# Side-chain swaps in a minibinder against a DUF2283 protein

The binder covers an exposed strand near the target's N-terminus and a neighbouring patch of hydrophobic side chains bordered by charged ones. The target is a DUF2283 domain-containing protein from Brevibacterium aurantiacum. Nothing here was measured: all structures and effects on binding are computed predictions.

Target sequence: MCYSYSVVIYMNYDFEKFHYTTDSEHNITYINFSKAHAAADSVITLHSVKRDDPQINVDIFHDGRLAGIEILSFDKYLPKLVLQEMGSRSSGKLTLTLLSDYIIFDNSDTLEPVSQTTLRSSLNDLEARCLFSSQGVLVGIKFSEAVRF

Starting binder, 66 residues: MVIVKIEAGDFSRKELKEIAARAILEKLGYDPEKYSVELENVKFFRDPDGDNLVIIKDYRIVEKEN

Predicted starting complex, target first:
């Protein structure tokens, strides 16, 4: 049987760094993907579908740009290398891999995704899936369609 | 660094490396009969939909021996 497949290559890809803040009292981090400090723009928030799923929320501007990601219990879910980059700081910058339909938090061979949870909003048809390793670590978020930055 | 996205197909890691190497040669205009690619620090990310990412920190174009 012949496989039909497509290949897309990104030459000279450079990582970007994104501002984050933490609320250490509530163990929450927010990663900001907005290039401008958008003080008042409203967002549509994709929420965890199931109550018992990890609580991860993705904010999308109404024009389709990714605004941010909120992760509750971030010290439980974020990969070790990401947590090491954050240290104990309440704000700083994180290095992430972004493609048009993917956010990758860790590309280590040992963190291959084996399970997923779903994020949705009643306000649009966009869906995001949080991808977890066998150790319960958030390794990526895949979107149902391309997301702008 | 180089990222190669390979959509669809159930490929082994060896096959994914071969596809990625060919993609690099084609993008840069090298003849695959005369050149090969040495890949350094290759990582793989495969999602449940069967999409694959081959993430290559560095590479080197090498002339094949006759």
């Amino acid at each position: 049987m012949c496989y039909s497949y497509s290949v897309v290559i990104y030459m000279n890809y450079d990582f970007e760094k994104f501002h984050y803040t933490t609320d250490s009292e509530h163990n929450i981090t927010y990663i900001n993907f907005s290039k401008a400090h958008a003080a008042a723009d409203s967002v549509i928030t994709l929420h965890s579908v199931k109550r018992d799923d990890p609580q991860i929320n993705v904010d999308i501007f109404h024009d389709g740009r990714l605004a941010g990601i909120e992760i509750l219990s971030f010290d439980k879910y974020l990969p070790k290398l990401v947590l090491q980059e954050m240290g104990s700081r309440s704000s700083g910058k994180l290095t992430l891999t972004l493609l048009s339909d993917y956010i990758i938090f860790d590309n280590s061979d040992t963190l291959e995704p084996v399970s997923q949870t779903t994020l949705r909003s009643s306000l649009n048809d966009l869906e995001a899936r949080c991808l977890f390793s066998s150790q319960g670590v958030l390794v990526g978020i895949k979107f149902s369609e391309a997301v702008r930055f | 660094m180089v990222i190669v996205k390979i959509e669809a197909g159930d490929f082994s890691r060896k096959e994914l490396k071969e596809i990625a190497a060919r993609a690099i040669l084609e993008k840069l205009g090298y003849d695959p009969e005369k050149y090969s690619v040495e890949l350094e620090n290759v990582k793989f990310f495969r999602d449940p939909d069967g999409d694959n990412l081959v993430i290559i920190k560095d590479y080197r174009i090498v002339e094949k021996e006759n």

The binder's first strand pairs with the target backbone between Ser6 and Tyr13, with its helix alongside. Its third and fourth strands cover the patch around target Tyr102 and Ile104. Each step is compared with the incumbent, the best design so far.

## Step 1: lysine 43 to alanine, leucine 53 to lysine

Predicted binding is much weaker, and the starting design stays. In the fourth strand, binder Leu53 rests on target Leu99, Tyr102 and Ile104, while Lys43 in the third only grazes the target's 107–109 loop. The variant has no reliable pose. A charge among hydrophobic groups may be costly, but either swap could be responsible.

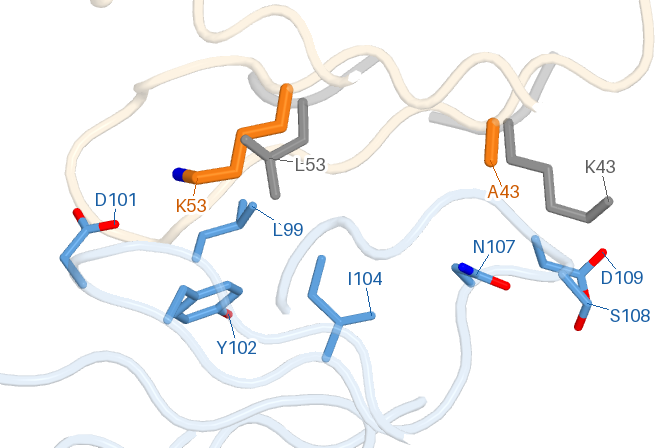
Leucine 53 to lysine and lysine 43 to alanine near target Leu99, Tyr102, Ile104 and Asp109, with old side chains gray, new ones orange and target residues blue. Here and below, any dashes link polar atoms that lie close in one sampled model; some don't hold up in repeat predictions, and the text doesn't count them.

## Step 2: arginine 46 to isoleucine, aspartate 49 to glutamine

The modelled interaction gets stronger, and both swaps are carried forward. Binder Arg46, in the third strand, hardly reaches the target; isoleucine lies against target Glu112 and makes a backbone hydrogen bond with Leu111. Glutamine at loop position 49 gives up salt bridges to target Arg129 and Lys142, while binder Asp47 gains one to Arg129. Isoleucine's preference for strands may help, though neither swap is tested alone.

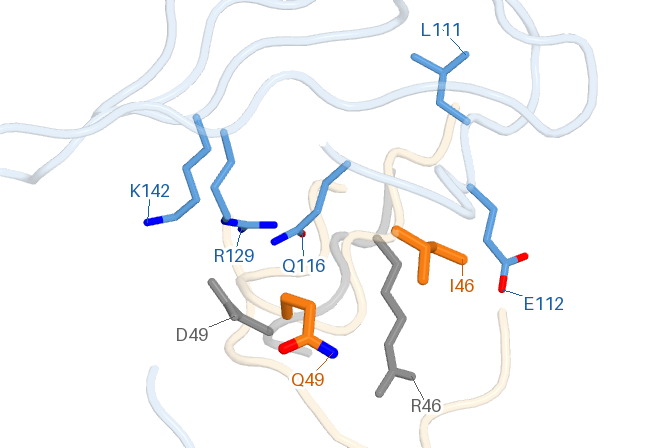
Arginine 46 to isoleucine and aspartate 49 to glutamine, with target Leu111, Glu112, Arg129 and Lys142.

## Step 3: valine 4 to tyrosine, valine 42 to asparagine

This pair is predicted to be highly damaging and is dropped. In the first strand, tyrosine keeps valine's contact with target Ile9 and adds a backbone hydrogen bond, but binder Val2 loses Ile9. Position 42, previously without steady contact, now brushes target Asp109. Crowding by the ring or loss of a strand-favoring valine could explain the result.

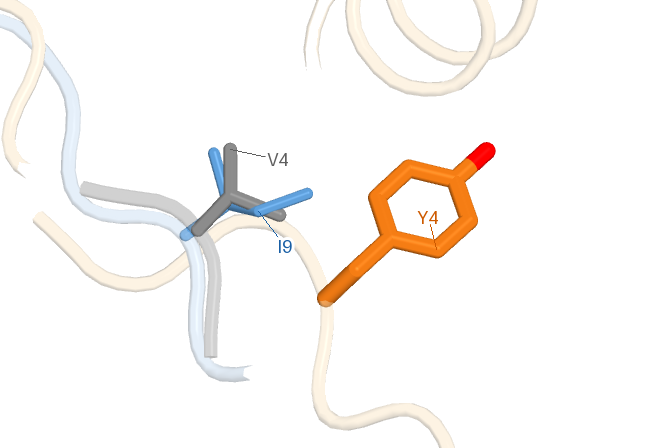
Valine 4 to tyrosine beside target Ile9, with the old binder superimposed on the new pose.

## Step 4: valine 2 to alanine

Predicted binding becomes far weaker, so valine stays. Its branched side chain in the first strand touches target Ile9 and Met11, whereas alanine reaches only Met11. The smaller residue probably leaves hydrophobic surface uncovered.

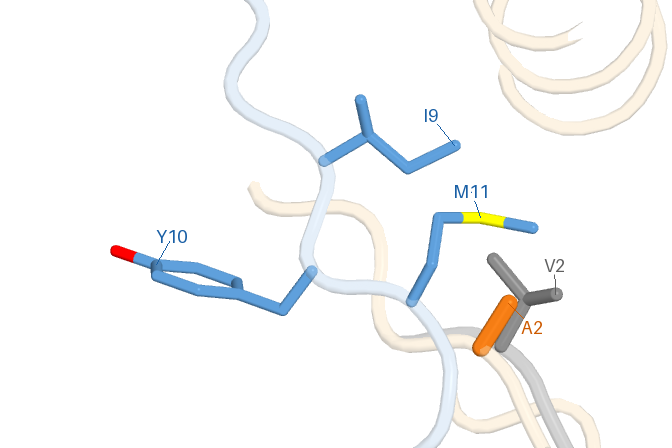
Valine 2 to alanine, with target Ile9, Tyr10 and Met11.

## Step 5: phenylalanine 45 to alanine

The predicted effect is strongly negative, and the incumbent holds. From the third strand, binder Phe45 sits among target Tyr102, Ile104, Leu111, Pro113, Leu131, Val139 and Gly140. With alanine, no dependable complex emerges, suggesting that the ring anchors the binder in this hydrophobic pocket.

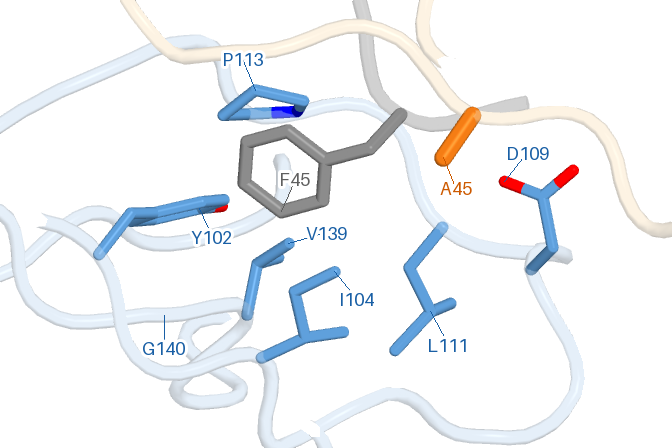
Phenylalanine 45 to alanine among target Tyr102, Ile104, Leu111, Pro113 and Val139.

## Step 6: isoleucine 55 to glutamine

This swap is predicted to be severely deleterious and is discarded. Binder Ile55, in the fourth strand, only skims target Ile104, yet glutamine leaves the pose uncertain. So light a contact explains little; isoleucine may support the binder's own fold.

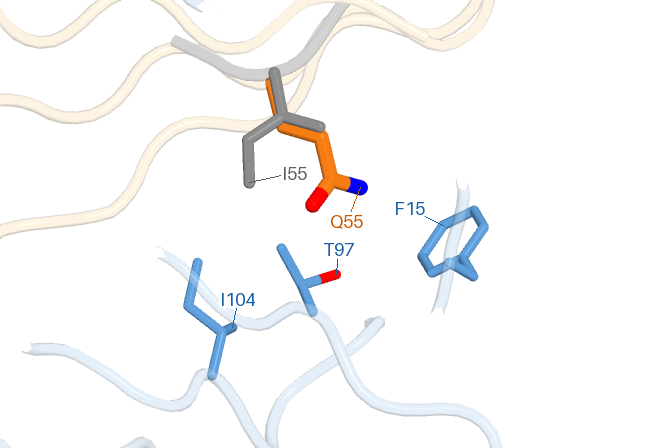
Isoleucine 55 to glutamine near target Phe15, Thr97 and Ile104.

## Step 7: glycine 9 to phenylalanine

The modelled interaction gets weaker, so glycine remains. This loop position has no steady target contact, and the new ring just brushes target Tyr5. The pose shifts: binder Phe11 and Leu16 gain target Val7, but binder Met1 loses Phe15 and its backbone bond to Tyr13. The loop may need glycine's flexibility.

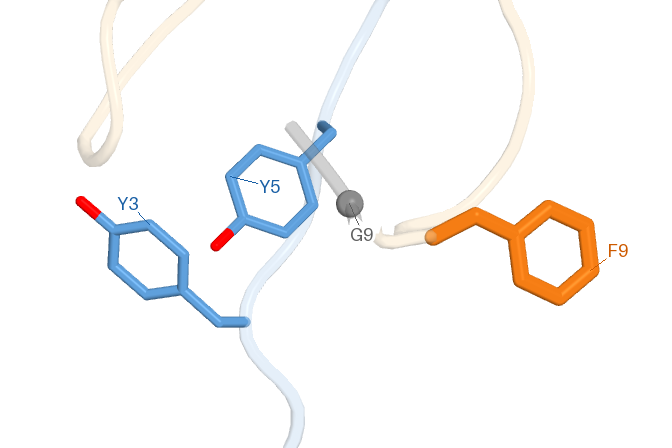
Glycine 9 to phenylalanine, with target Tyr3 and Tyr5.

## Step 8: methionine 1 to isoleucine, isoleucine 3 to leucine

Predicted binding is much weaker, and neither swap is kept. Both original residues pair with the target backbone. Binder Met1 also lies against target Tyr13 and Phe15, and binder Ile3 against Tyr10, Tyr13 and Leu99. The variant cannot be placed reliably. Since both replacements are hydrophobic, shape probably matters at one or both positions.

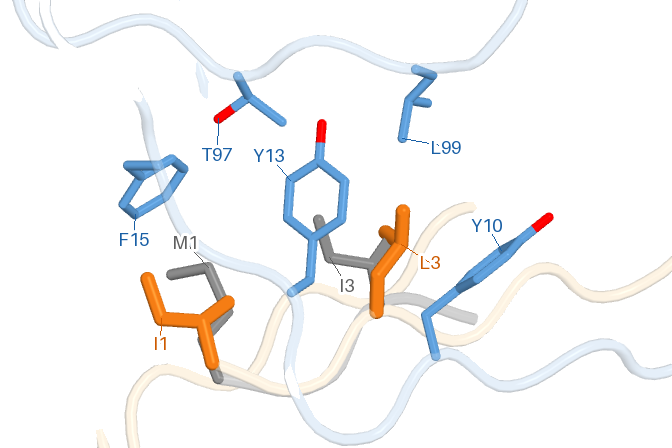
Methionine 1 to isoleucine and isoleucine 3 to leucine, with target Tyr10, Tyr13, Phe15 and Leu99.

## Step 9: leucine 28 to phenylalanine

The swap is predicted to be very damaging, leaving the incumbent in place. Binder Leu28 meets target Met11 from the helix, while phenylalanine yields no trustworthy pose. The rigid ring may be too bulky for the interface or the binder's core.

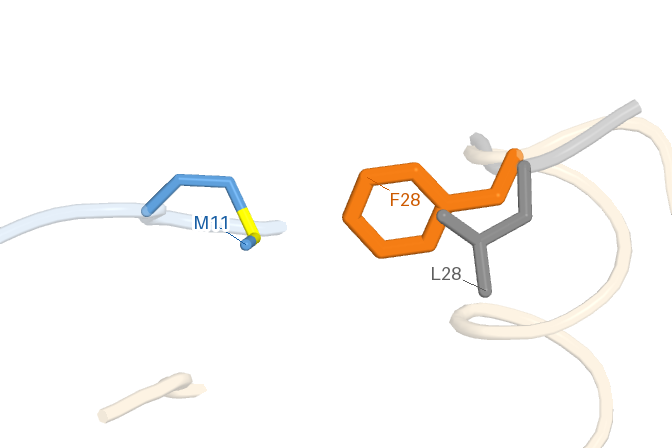
Leucine 28 to phenylalanine beside target Met11.

## Step 10: valine 4 to isoleucine

This swap is predicted to be neutral and is not adopted. Either residue rests on target Ile9, and binder Met1 regains a backbone bond to target Asn12. Isoleucine shares valine's branching next to the backbone, which probably preserves the fit.

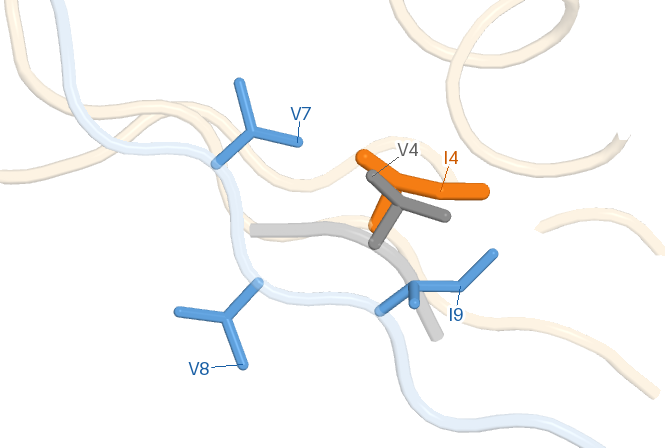
Valine 4 to isoleucine, with target Val7, Val8 and Ile9.

## Step 11: isoleucine 6 to histidine, aspartate 47 to leucine

The modelled interaction gets far weaker, and the pair is set aside. Histidine in the first strand contacts target Tyr5 and Val7 more fully than isoleucine does. In the third strand, leucine still touches target Tyr102 but cannot make aspartate's hydrogen bond to it or the salt bridge to Arg129. Those losses are a plausible cause, although histidine could also disturb the fold.

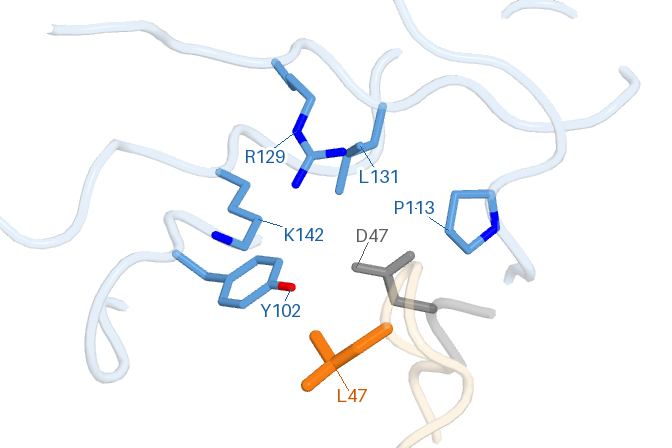
Aspartate 47 to leucine, with target Tyr102, Arg129 and Lys142.

## Step 12: isoleucine 3 to asparagine, phenylalanine 44 to tyrosine

The predicted effect is negative, so the incumbent stands. Asparagine still touches target Tyr10 but loses the backbone bond there, along with contacts to Tyr13 and Leu99. Tyrosine in the third strand loses the backbone bond to target Leu111 and only grazes Asp109. Both strands appear loosened, so neither swap can be singled out.

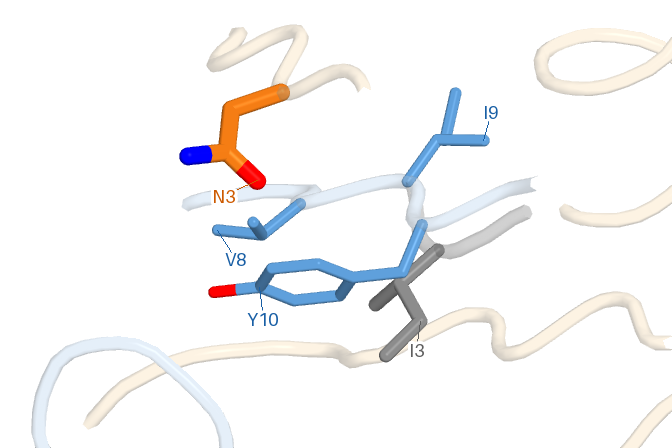
Isoleucine 3 to asparagine beside target Val8, Ile9 and Tyr10, with the old binder superimposed on the new pose.

## Step 13: arginine 13 to lysine, leucine 53 to tyrosine

The pair is predicted to be tolerated, with no clear gain, and is not retained. On the helix, lysine trades arginine's salt bridge to target Glu112 for a hydrogen bond to Thr110. Tyrosine keeps contact with target Leu99 and Tyr102 but loses Ile104. Its ring may replace leucine adequately, unless the swaps offset each other.

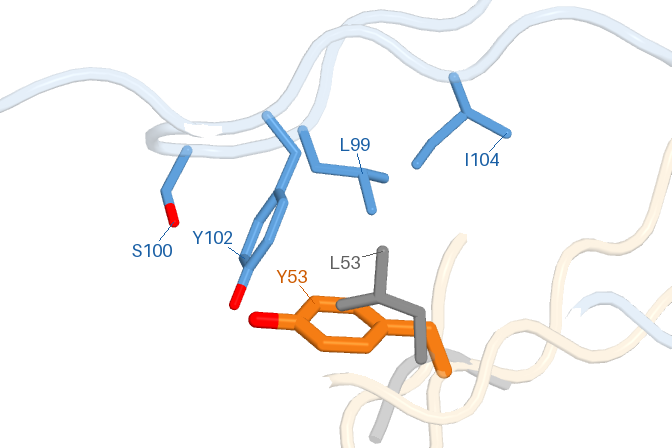
Leucine 53 to tyrosine, with target Leu99, Tyr102 and Ile104.

## Step 14: lysine 5 to methionine

Predicted binding is stronger, and methionine joins the incumbent. The first strand keeps its backbone bond to target Val8. Lysine's hydrogen bond to target Ser100 and salt bridge to Asp101 give way to methionine's contacts with Tyr10 and Leu99. Covering these hydrophobic groups probably outweighs polar bonds that compete with water.

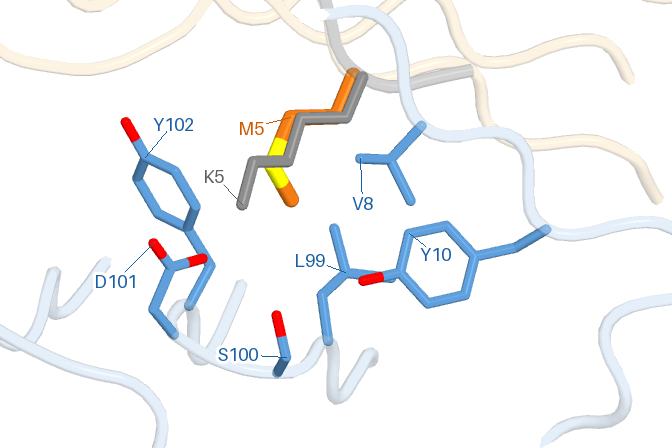
Lysine 5 to methionine, with target Val8, Tyr10, Leu99, Ser100 and Asp101.

## Step 15: phenylalanine 11 to methionine, lysine 43 to tyrosine

These swaps are predicted to be strongly deleterious and are dropped. Binder Phe11 lies against target Tyr5 from a loop, whereas methionine finds no steady partner. Tyrosine touches target Ser108 and Asp109, as lysine does, but lacks a positive charge to complement the aspartate. Either the lost ring contact or the lost charge could matter.

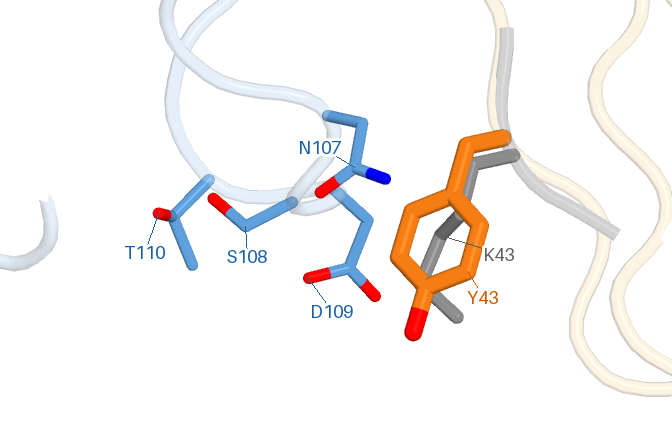
Lysine 43 to tyrosine beside target Asn107, Ser108, Asp109 and Thr110.

## Step 16: glutamate 7 to valine

The modelled interaction gets much weaker, so glutamate stays. In the first strand, it bonds to the backbone of target Ser6 through both its main chain and side chain. Valine touches target Tyr5 and Val7 but makes neither bond. Binder Val2 also takes over Met1's contacts with target Tyr13 and Phe15, suggesting that the strand slips out of register.

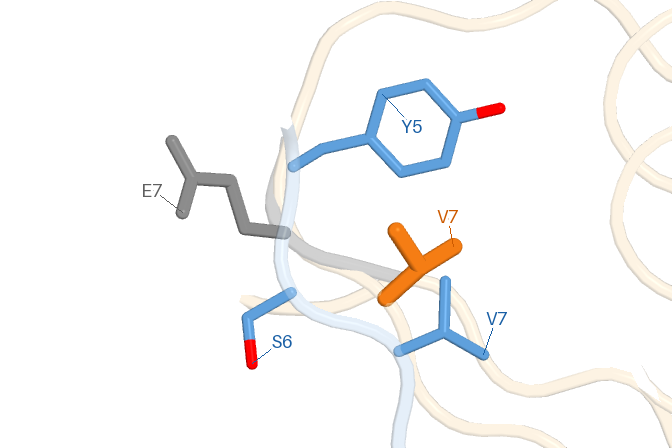
Glutamate 7 to valine, with target Tyr5, Ser6 and Val7.

## The resulting design

The overall best comes from step 14 and combines arginine 46 to isoleucine, aspartate 49 to glutamine and lysine 5 to methionine. Predicted binding is much stronger than at the start, and the interface is modelled with confidence.

Final sequence: MVIVMIEAGDFSRKELKEIAARAILEKLGYDPEKYSVELENVKFFIDPQGDNLVIIKDYRIVEKEN

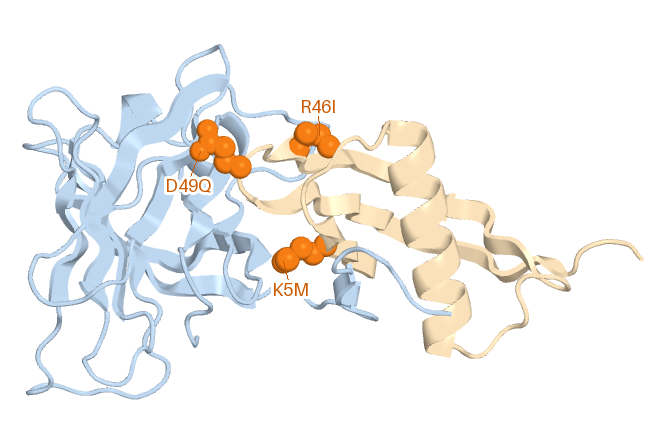
The whole final complex, with the target pale blue, the binder pale orange and side chains that differ from the start as orange spheres.

## What this target wants from a binder

The predictions favor backbone pairing along target Ser6 to Tyr13 and at Leu111, supported by well-fitting hydrophobic side chains. On the binder, single swaps support a large ring at 45, valine at 2, valine or isoleucine at 4, methionine at 5, leucine at 28 and isoleucine at 55. They also favor Glu7, which appears to hold the strand in register, and a flexible Gly9.

Less certainly, because the evidence comes from paired swaps, the predictions favor binder Met1, Ile3 and Phe11 against the target's aromatic residues, leucine or tyrosine at 53, Ile46 together with Gln49, and Asp47 facing target Tyr102 and Arg129.

They disfavor shrinking positions 2 or 45, placing rings at 9 or 28, putting glutamine at 55 or valine at 7, and probably introducing polar or charged residues at 3 or 53.